A flat patch of helix studded with arginines sets a binder two problems at once. Between the charged side chains lie leucines, valines and a methionine, which want greasy, well-fitted partners. The arginines want negative charge, or at least no more positive charge. A loop beside the helices adds exposed backbone that can take hydrogen bonds. The binder has to serve all three without letting one spoil another.

The target is thymidine phosphorylase from Hyphomicrobiales, possibly one domain of it, and the binder is a nanobody. No measured affinities stand behind what follows: the structures and the outcomes are all computed predictions. Residues are numbered in order along each chain.

Target sequence: MTNKNFFRFVDEILDRQCITAKDVAHLQRDILPDGITCREEADVLIALDRAVKHQDASFADCLVAMLVDFVVWGERPTGIVRGEDAHWLVTSLGAGGGPTVNALRVGMEIVREAQQVDEVLLAFLLRGQGNRLRRALGEPARPMPRRFAAA

Starting nanobody: QVQLVESGGGLVQAGGSLRLSCAASGLTENILLMGWFRQAPGKEREFVAAINRNGNTAYADSVKGRFTISRDNSKNTQYLQMNSLKPEDTAVYYCAAFDYDYNDPDNLKTYWGQGTQVTVSS

This is the structural model for those sequences.
């Protein structure tokens, strides 16, 4: 069965261009009470984070929790992020203009929780963090201290 | 204050080896994700290698099979063993560390070393 309630919920948020705390509670309680159960649901939530500028802080927490549960614990073998899953995940998290801050938070929390992760996810996160700092600074910062003594 | 201190850079002939070290100080816990970037003159900084807390690794295609990243969690130190060096590996190498702070609105902590020059002559 297609999750018609989930896609209707997403369409309504896209029309309003805002995710409220009530929306997040409704998502967790009524729309996805069992969390994310397939890649399509995951992809849509990741895309929603990308598409909606005004979000209650609870949405990021919800997104992270649901994706960690789905990716790390929702498929066998649990605790392991294999190459096929890692490739799908980085494609979804990195779509559009690249990963959002929330997308990087999702990836970092998956790496923290998983016992083993594929190199594709690690490389994606390093590249994403490196690009974020480069953009934030724009130019080389003032010179760092010349030498740190090995203590 | 968190500080990353690189060592081990220098001049080496093509085909040679170098071992870079990066020690982290000012941290109370093992860093979740560590790695190396490099930047050649006139080019963008590029990813070289990564290692997580559990020893999972990743490498850029250009260094796979020649470079090995490792870490010593007891010292909060990472190492990059660079073998079969080529002139195109010439760059400033930066160590980096990334972690996640649940209490920070941005949630992502990023630390960089000052860089160490690696020059590979033909």
């Amino acid at each position: 069965m297609t999750n018609k309630n989930f896609f209707r919920f997403v369409d309504e948020i896209l029309d309003r261009q805002c995710i409220t705390a009530k929306d997040v509670a409704h998502l967790q309680r009524d729309i996805l009470p069992d969390g994310i159960t397939c890649r399509e649901e995951a992809d849509v939530l990741i895309a929603l984070d990308r598409a909606v500028k005004h979000q209650d802080a609870s949405f990021a927490d919800c997104l992270v929790a649901m994706l960690v549960d789905f990716v790390v614990w929702g498929e066998r073998p649990t605790g392991i992020v294999r190459g096929e899953d890692a490739h799908w995940l980085v494609t979804s998290l990195g779509a559009g203009g690249g990963p959002t801050v929330n997308a990087l938070r999702v990836g970092m929390e998956i790496v923290r929780e998983a016992q083993q992760v594929d190199e594709v996810l690690l490389a994606f996160l390093l590249r994403g963090q490196g690009n974020r700092l480069r953009r934030a600074l724009g130019e080389p910062a003032r010179p760092m201290p010349r030498r740190f003594a090995a203590a | 204050q968190v500080q990353l201190v690189e060592s081990g850079g220098g001049l080496v002939q093509a085909g040679g080896s170098l071992r870079l070290s990066c020690a982290a100080s000012g941290l109370t816990e093992n860093i979740l994700l560590m790695g190396w970037f490099r930047q050649a003159p006139g080019k963008e900084r590029e990813f070289v290698a990564a290692i997580n807390r559990n020893g999972n690794t990743a490498y850029a295609d250009s260094v796979k099979g020649r470079f090995t990243i490792s870490r010593d969690n007891s010292k909060n130190t990472q190492y990059l063993q660079m073998n079969s060096l080529k002139p195109e590996d010439t760059a400033v190498y930066y160590c980096a560390a990334f972690d996640y702070d649940y209490n920070d609105p941005d949630n992502l902590k990023t630390y960089w070393g000052q860089g160490t020059q690696v020059t590979v002559s033909s």

In the starting model, the binder's L33, F37, F47 and A50 gather around target L126, while L32 lies against M108, V111 and R112. In the third loop, CDR3, D99 forms a salt bridge with R112, Y100 hydrogen-bonds to R105, and L108 rests on L104 and R132. This design is the first parent.

Trial 1 makes four replacements, in all three binding loops. Scored against the target, variant L33Y/R53S/D106R/L108F shows a large predicted loss in affinity. The model can't place the variant reliably, so its contacts explain little. One plausible contributor is D106R, which puts a positive charge where the target is already rich in arginine. The parent stays.

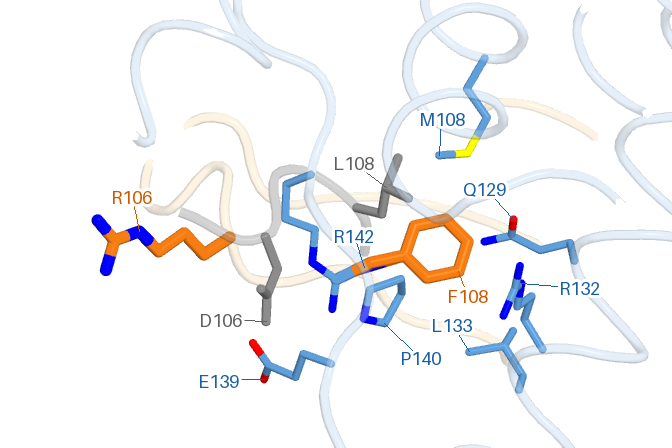
Trial 1, L108F and D106R near target M108, Q129, R132 and L133, with the old side chains gray, the new ones orange and the target's residues blue. Dashes in these pictures mark polar contacts in a single prediction; the description keeps to bonds found in a majority of the models.

Trial 2 keeps to modest changes of shape. What L32M/L33I/Y59F/L108I does to predicted binding, relative to the parent, is reduce it sharply. The binder shifts. M32 loses V111 and I108 loses R132, yet I33 now touches M108, V111 and L122 as well as L126. Those contacts don't account for so large a drop. The parent stays.

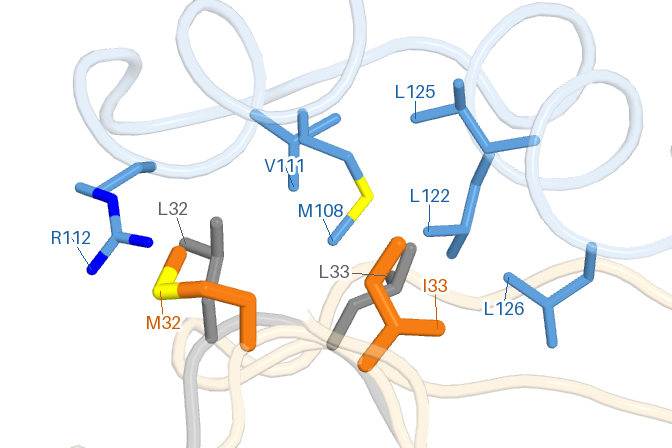
Trial 2, L33I and L32M near target M108, V111, R112, L122, L125 and L126.

Trial 3 works in CDR2 and CDR3. After N52S/A58W/Y102L/L108S, the predicted affinity for the target is far lower. Again there is no dependable placement to read. In the parent, the small A58 sits against E119 and A123, so the much larger tryptophan may simply not fit. The parent stays.

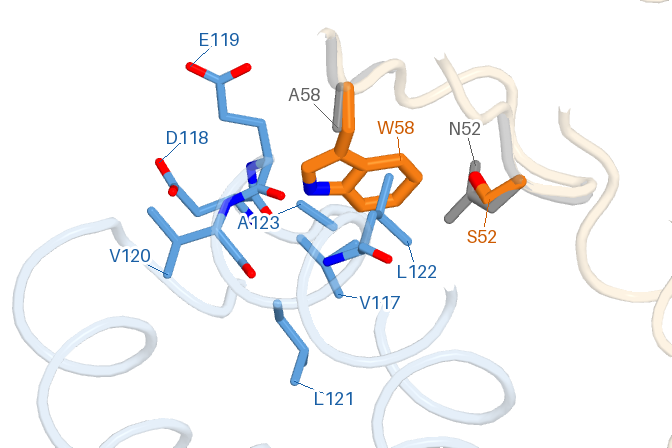
Trial 3, A58W and N52S laid onto the parent's pose, near target E119, L122 and A123.

Trial 4 touches every loop. Scored against the target, variant L32I/A50L/Y100K/T110V shows a predicted loss in affinity. The binder lands somewhere else: I32 now meets D11, L50 meets F7 and V110 meets K4, while K100 holds nothing steadily. Y100 had worked between R105 and R112, and a lysine there would probably be repelled by both. The parent stays.

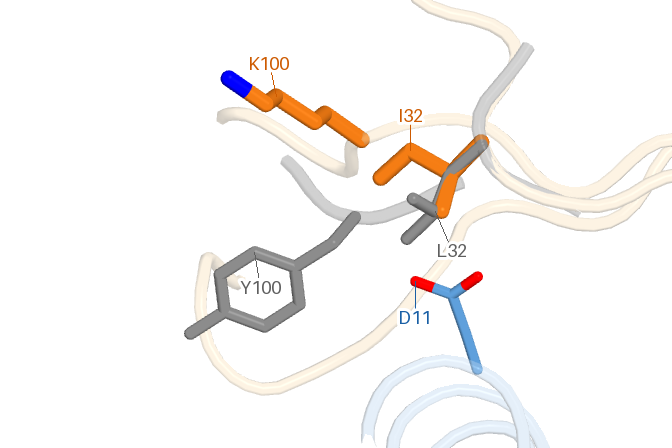
Trial 4, L32I and Y100K, with the old binder laid onto the new pose near target D11.

Trial 5 puts an aromatic ring in CDR1 and another in CDR3. What L32F/L108F does to predicted binding, relative to the parent, is reduce it sharply. F32 keeps all three of L32's partners, but F108 gives up L104 and R132 for Q129. Trading a greasy partner for a polar one may be part of the cost, even though R53 gains a hydrogen bond to the backbone of R112. The parent stays.

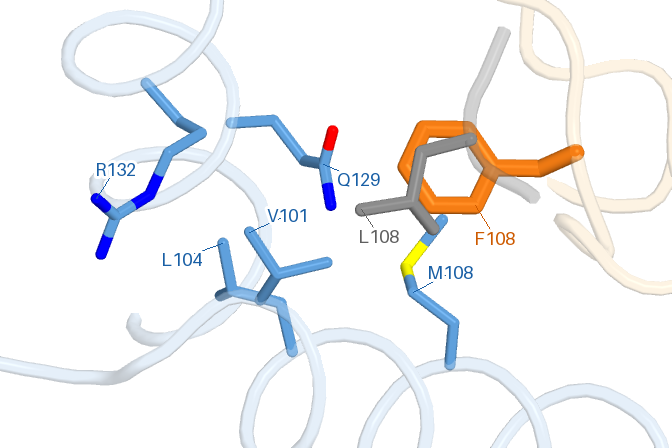
Trial 5, L108F near target V101, L104, M108, Q129 and R132.

Trial 6 swaps one residue in CDR1 and three in CDR3. After M34D/D99I/N107Q/L108S, the predicted affinity for the target is lower. D99 had a salt bridge with R112, and uncharged I99 can't replace it. S108 also loses L108's hold on L104 and R132. Either loss could matter, and the trial doesn't separate them. The parent stays.

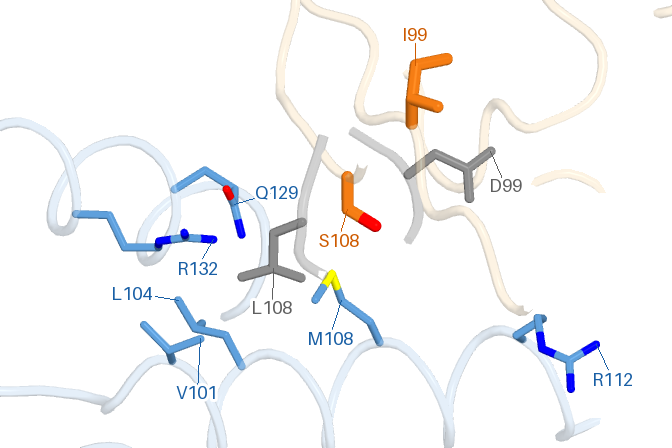
Trial 6, L108S and D99I near target V101, L104, M108, R112, Q129 and R132.

Trial 7 makes two small replacements in CDR2. Scored against the target, variant N56Q/A58V shows a large predicted loss in affinity. N56 had hydrogen-bonded to the backbone of V117, and A58 had lain against E119 and A123, but the variant has no reliable placement to compare. As with tryptophan in trial 3, added bulk at 58 is a possible cause. The parent stays.

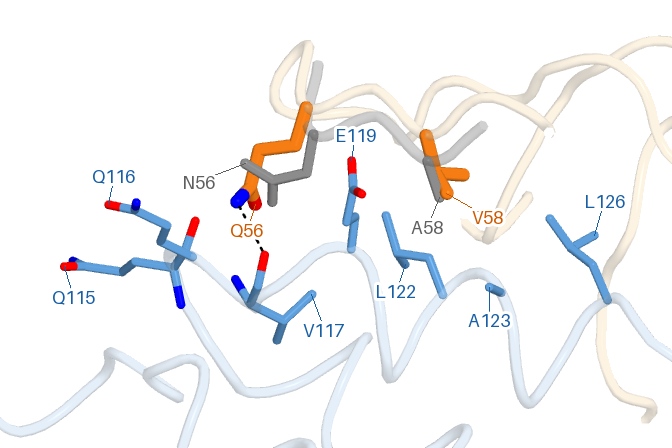
Trial 7, N56Q and A58V near target Q115, Q116, V117, E119, L122 and A123.

Trial 8 pairs one CDR2 residue with one in CDR3. What N52V/F98L does to predicted binding, relative to the parent, is improve it. V52 keeps N52's contact with L122 and adds V111, a nonpolar match that asparagine probably makes less well. L98 moves from L126 and Q129 to M108 and L125. The binder shifts, with L33 and A50 now meeting L122. Both replacements carry forward into a new parent.

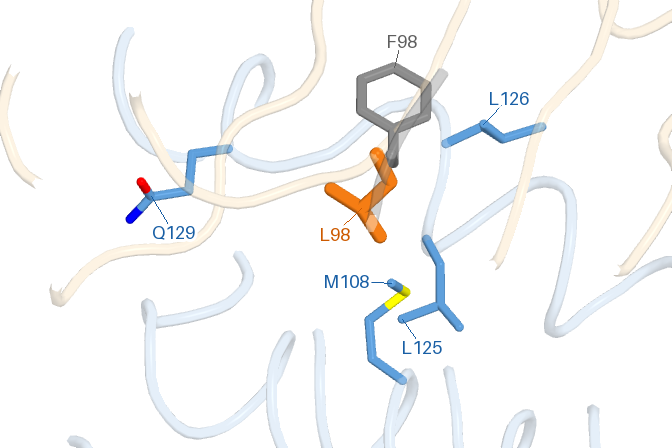
Trial 8, F98L near target M108, L125, L126 and Q129.

Trial 9 starts from that design. Scored by the third yardstick of simple comparison, after M34F/N54V the predicted affinity for the target is lower. F34 grazes L126 much as M34 did, and V54 loses only a light touch on A114 and Q115. P105 even gains contact with R105. The contacts don't explain the result. The parent stays.

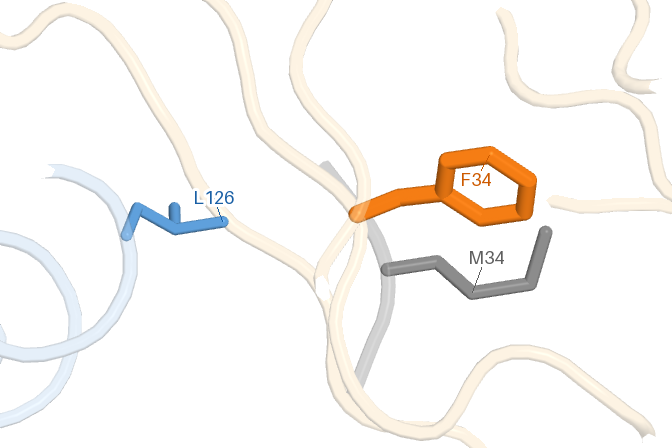
Trial 9, M34F near target L126.

Trial 10 adds a charge to each of two loops. Scored against the target, variant Y59R/N107D shows essentially no predicted change in affinity. R59 brushes E119 as Y59 did, without forming a salt bridge, and D107 stays against V101 as N107 did. Unchanged contacts fit an unchanged prediction. The parent stays.

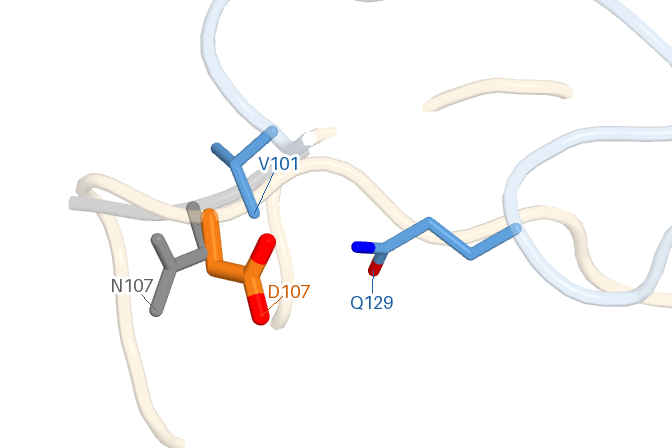
Trial 10, N107D near target V101 and Q129.

Trial 11 brings in two larger aromatics. What L33Y/N107W does to predicted binding, relative to the parent, is reduce it sharply. Y33 gains a hydrogen bond to the backbone of L122 but loses M108 and L125, while W107 adds R105 and M108 to V101. Tyrosine is bulkier and more polar than leucine, which may suit this greasy pocket poorly. The parent stays.

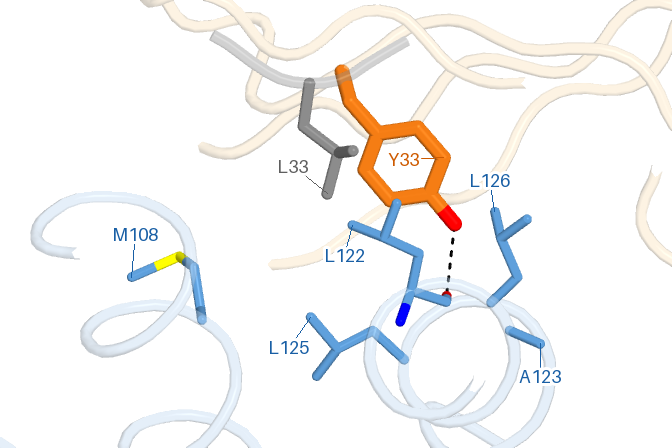
Trial 11, L33Y near target M108, L122, A123, L125 and L126.

Trial 12 spans all three loops. After E29F/N54D/N56R/L108P, the predicted affinity for the target is about the same. R56 gains hydrogen bonds to the backbone of V111 and A114, but P108 swaps L104 and M108 for V101, and L32 loses V111 and R112. Gains and losses seem to offset each other. The parent stays.

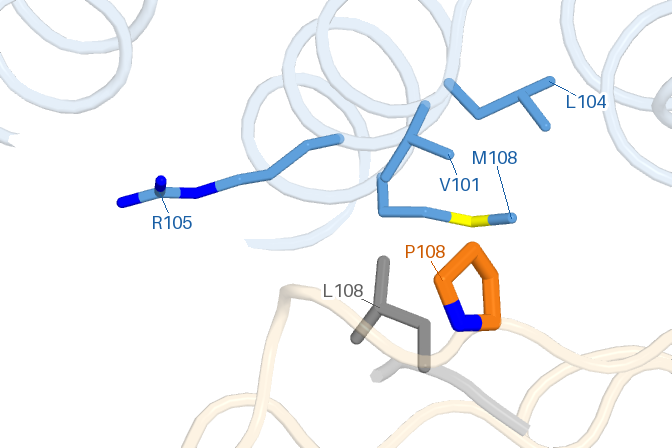
Trial 12, L108P near target V101, L104, R105 and M108.

Trial 13 uses two side chains already seen, now together. Scored against the target, variant N56R/L108F shows a predicted gain in affinity. R56 hydrogen-bonds to the backbone of Q115. F108 keeps L104 and M108 and adds V101, probably because its larger nonpolar surface reaches further. In trials 1 and 5 the same phenylalanine came with heavy losses, but with other replacements and on an earlier parent. Both replacements carry forward.

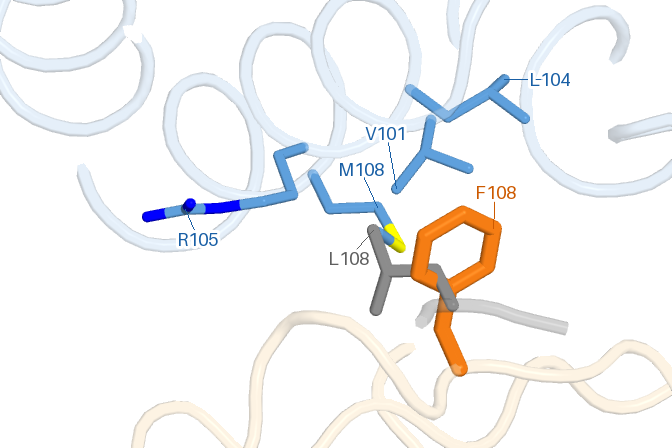
Trial 13, L108F near target V101, L104, R105 and M108.

Trial 14 reworks CDR3 and one CDR1 residue. What L32F/L98F/D106S/F108P does to predicted binding, relative to the parent, is essentially nothing. F98 adds L104 and L126, but P108 loses M108, and Y100 loses both its hydrogen bond to E109 and its contact with R112. This again looks like a trade. The parent stays.

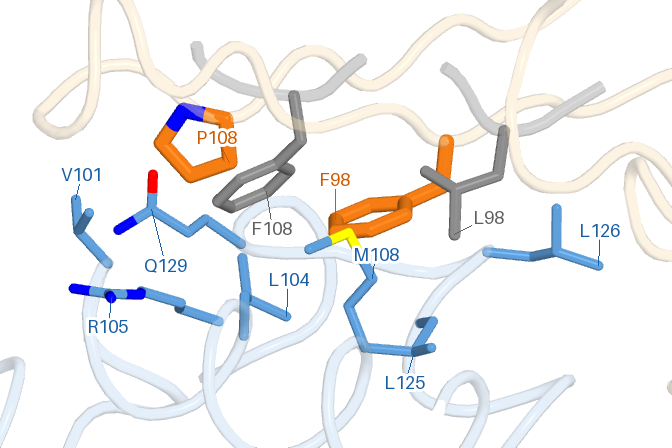
Trial 14, F108P and L98F near target V101, L104, M108, L125 and L126.

Trial 15 changes three CDR2 residues and one in CDR3. After V52A/N54S/Y59F/F108H, the predicted affinity for the target is far lower. H108 keeps F108's partners and adds a hydrogen bond to the backbone of V101. A52, though, loses both V111 and L122, probably because alanine is too small to reach them. The parent stays.

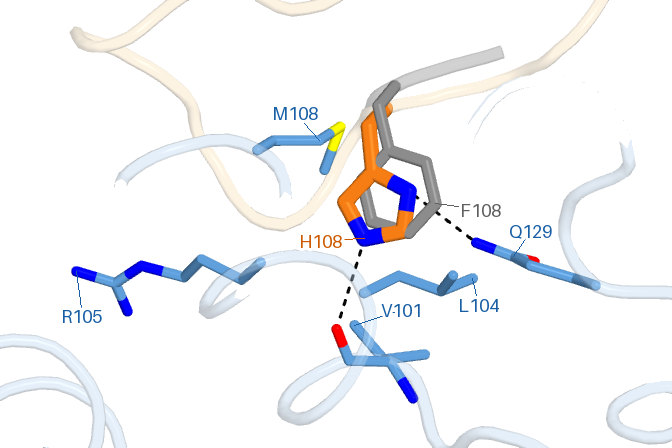
Trial 15, F108H near target V101, L104, R105, M108 and Q129.

Trial 16 changes one CDR2 residue and three in CDR3. Scored against the target, variant R53Y/Y100I/K109E/T110V shows a predicted gain in affinity. Y53 packs on R112 and hydrogen-bonds to its backbone. E109 rests on G130 and R132 and hydrogen-bonds to the backbone of R132 and L133, where K109 held nothing. I100 keeps only M108, and V110 keeps L126 but loses a hydrogen bond. Salt bridges appear from D99 to R132 and from D104 to R135. Exchanging two positive residues for a neutral and a negative one plausibly suits this arginine-rich surface. All four replacements carry forward.

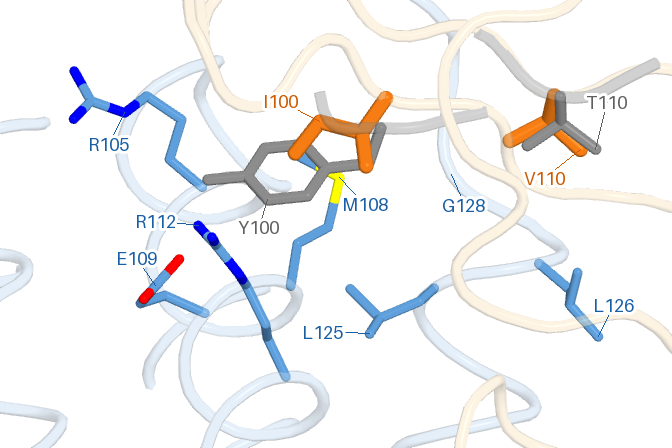
Trial 16, Y100I and T110V near target R105, M108, E109, R112, L125 and L126.

That variant is the overall best, with predicted affinity far above the starting design's. It carries N52V, R53Y, N56R, F98L, Y100I, L108F, K109E and T110V.

Final nanobody: QVQLVESGGGLVQAGGSLRLSCAASGLTENILLMGWFRQAPGKEREFVAAIVYNGRTAYADSVKGRFTISRDNSKNTQYLQMNSLKPEDTAVYYCAALDIDYNDPDNFEVYWGQGTQVTVSS

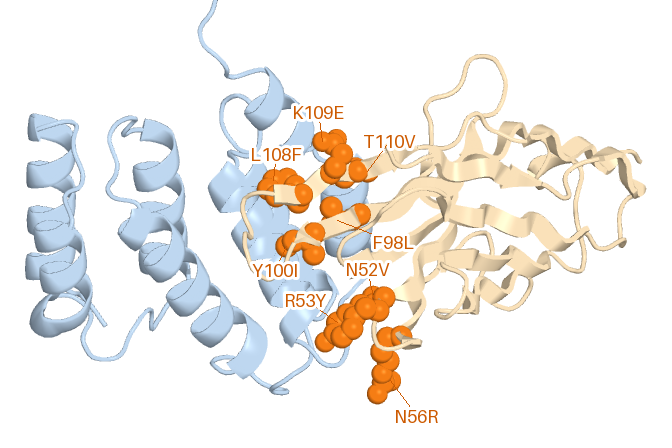
The final complex, target pale blue and binder pale orange, with the side chains that differ from the start as orange spheres.

What does this target want from a binder? The predictions favor a greasy center with acids around it. Replacements nearly always came in groups, so each lesson about a single position is tentative.

At the center, leucine at 32 and 33 serves M108, V111, L122 and L126. Every replacement at 33 came with a large predicted loss; at 32, only phenylalanine was tolerated, and only once. Position 52 favors valine, which reaches V111 and L122, over serine or alanine. Position 58 seems to want a side chain as small as alanine. At 108, phenylalanine does well in the later design, where it covers V101, L104 and M108, but its earlier failures show that it depends on its surroundings. Serine and histidine there appeared only in losing variants.

Around the center, the target's R105, R132 and R135 favor acids: in the final model D106, D99 and D104 pair with them, and E109 packs on R132. D106 may matter less, since serine there came with no predicted change. Tyrosine at 53 and arginine at 56 use their side chains to hydrogen-bond to the target's backbone, so a positive charge isn't ruled out everywhere.

The things to avoid are lysine at 100, near R105 and R112, added bulk at 58, and the loss of the acid at 99. Each appeared only in variants with lower predicted affinity, though never alone.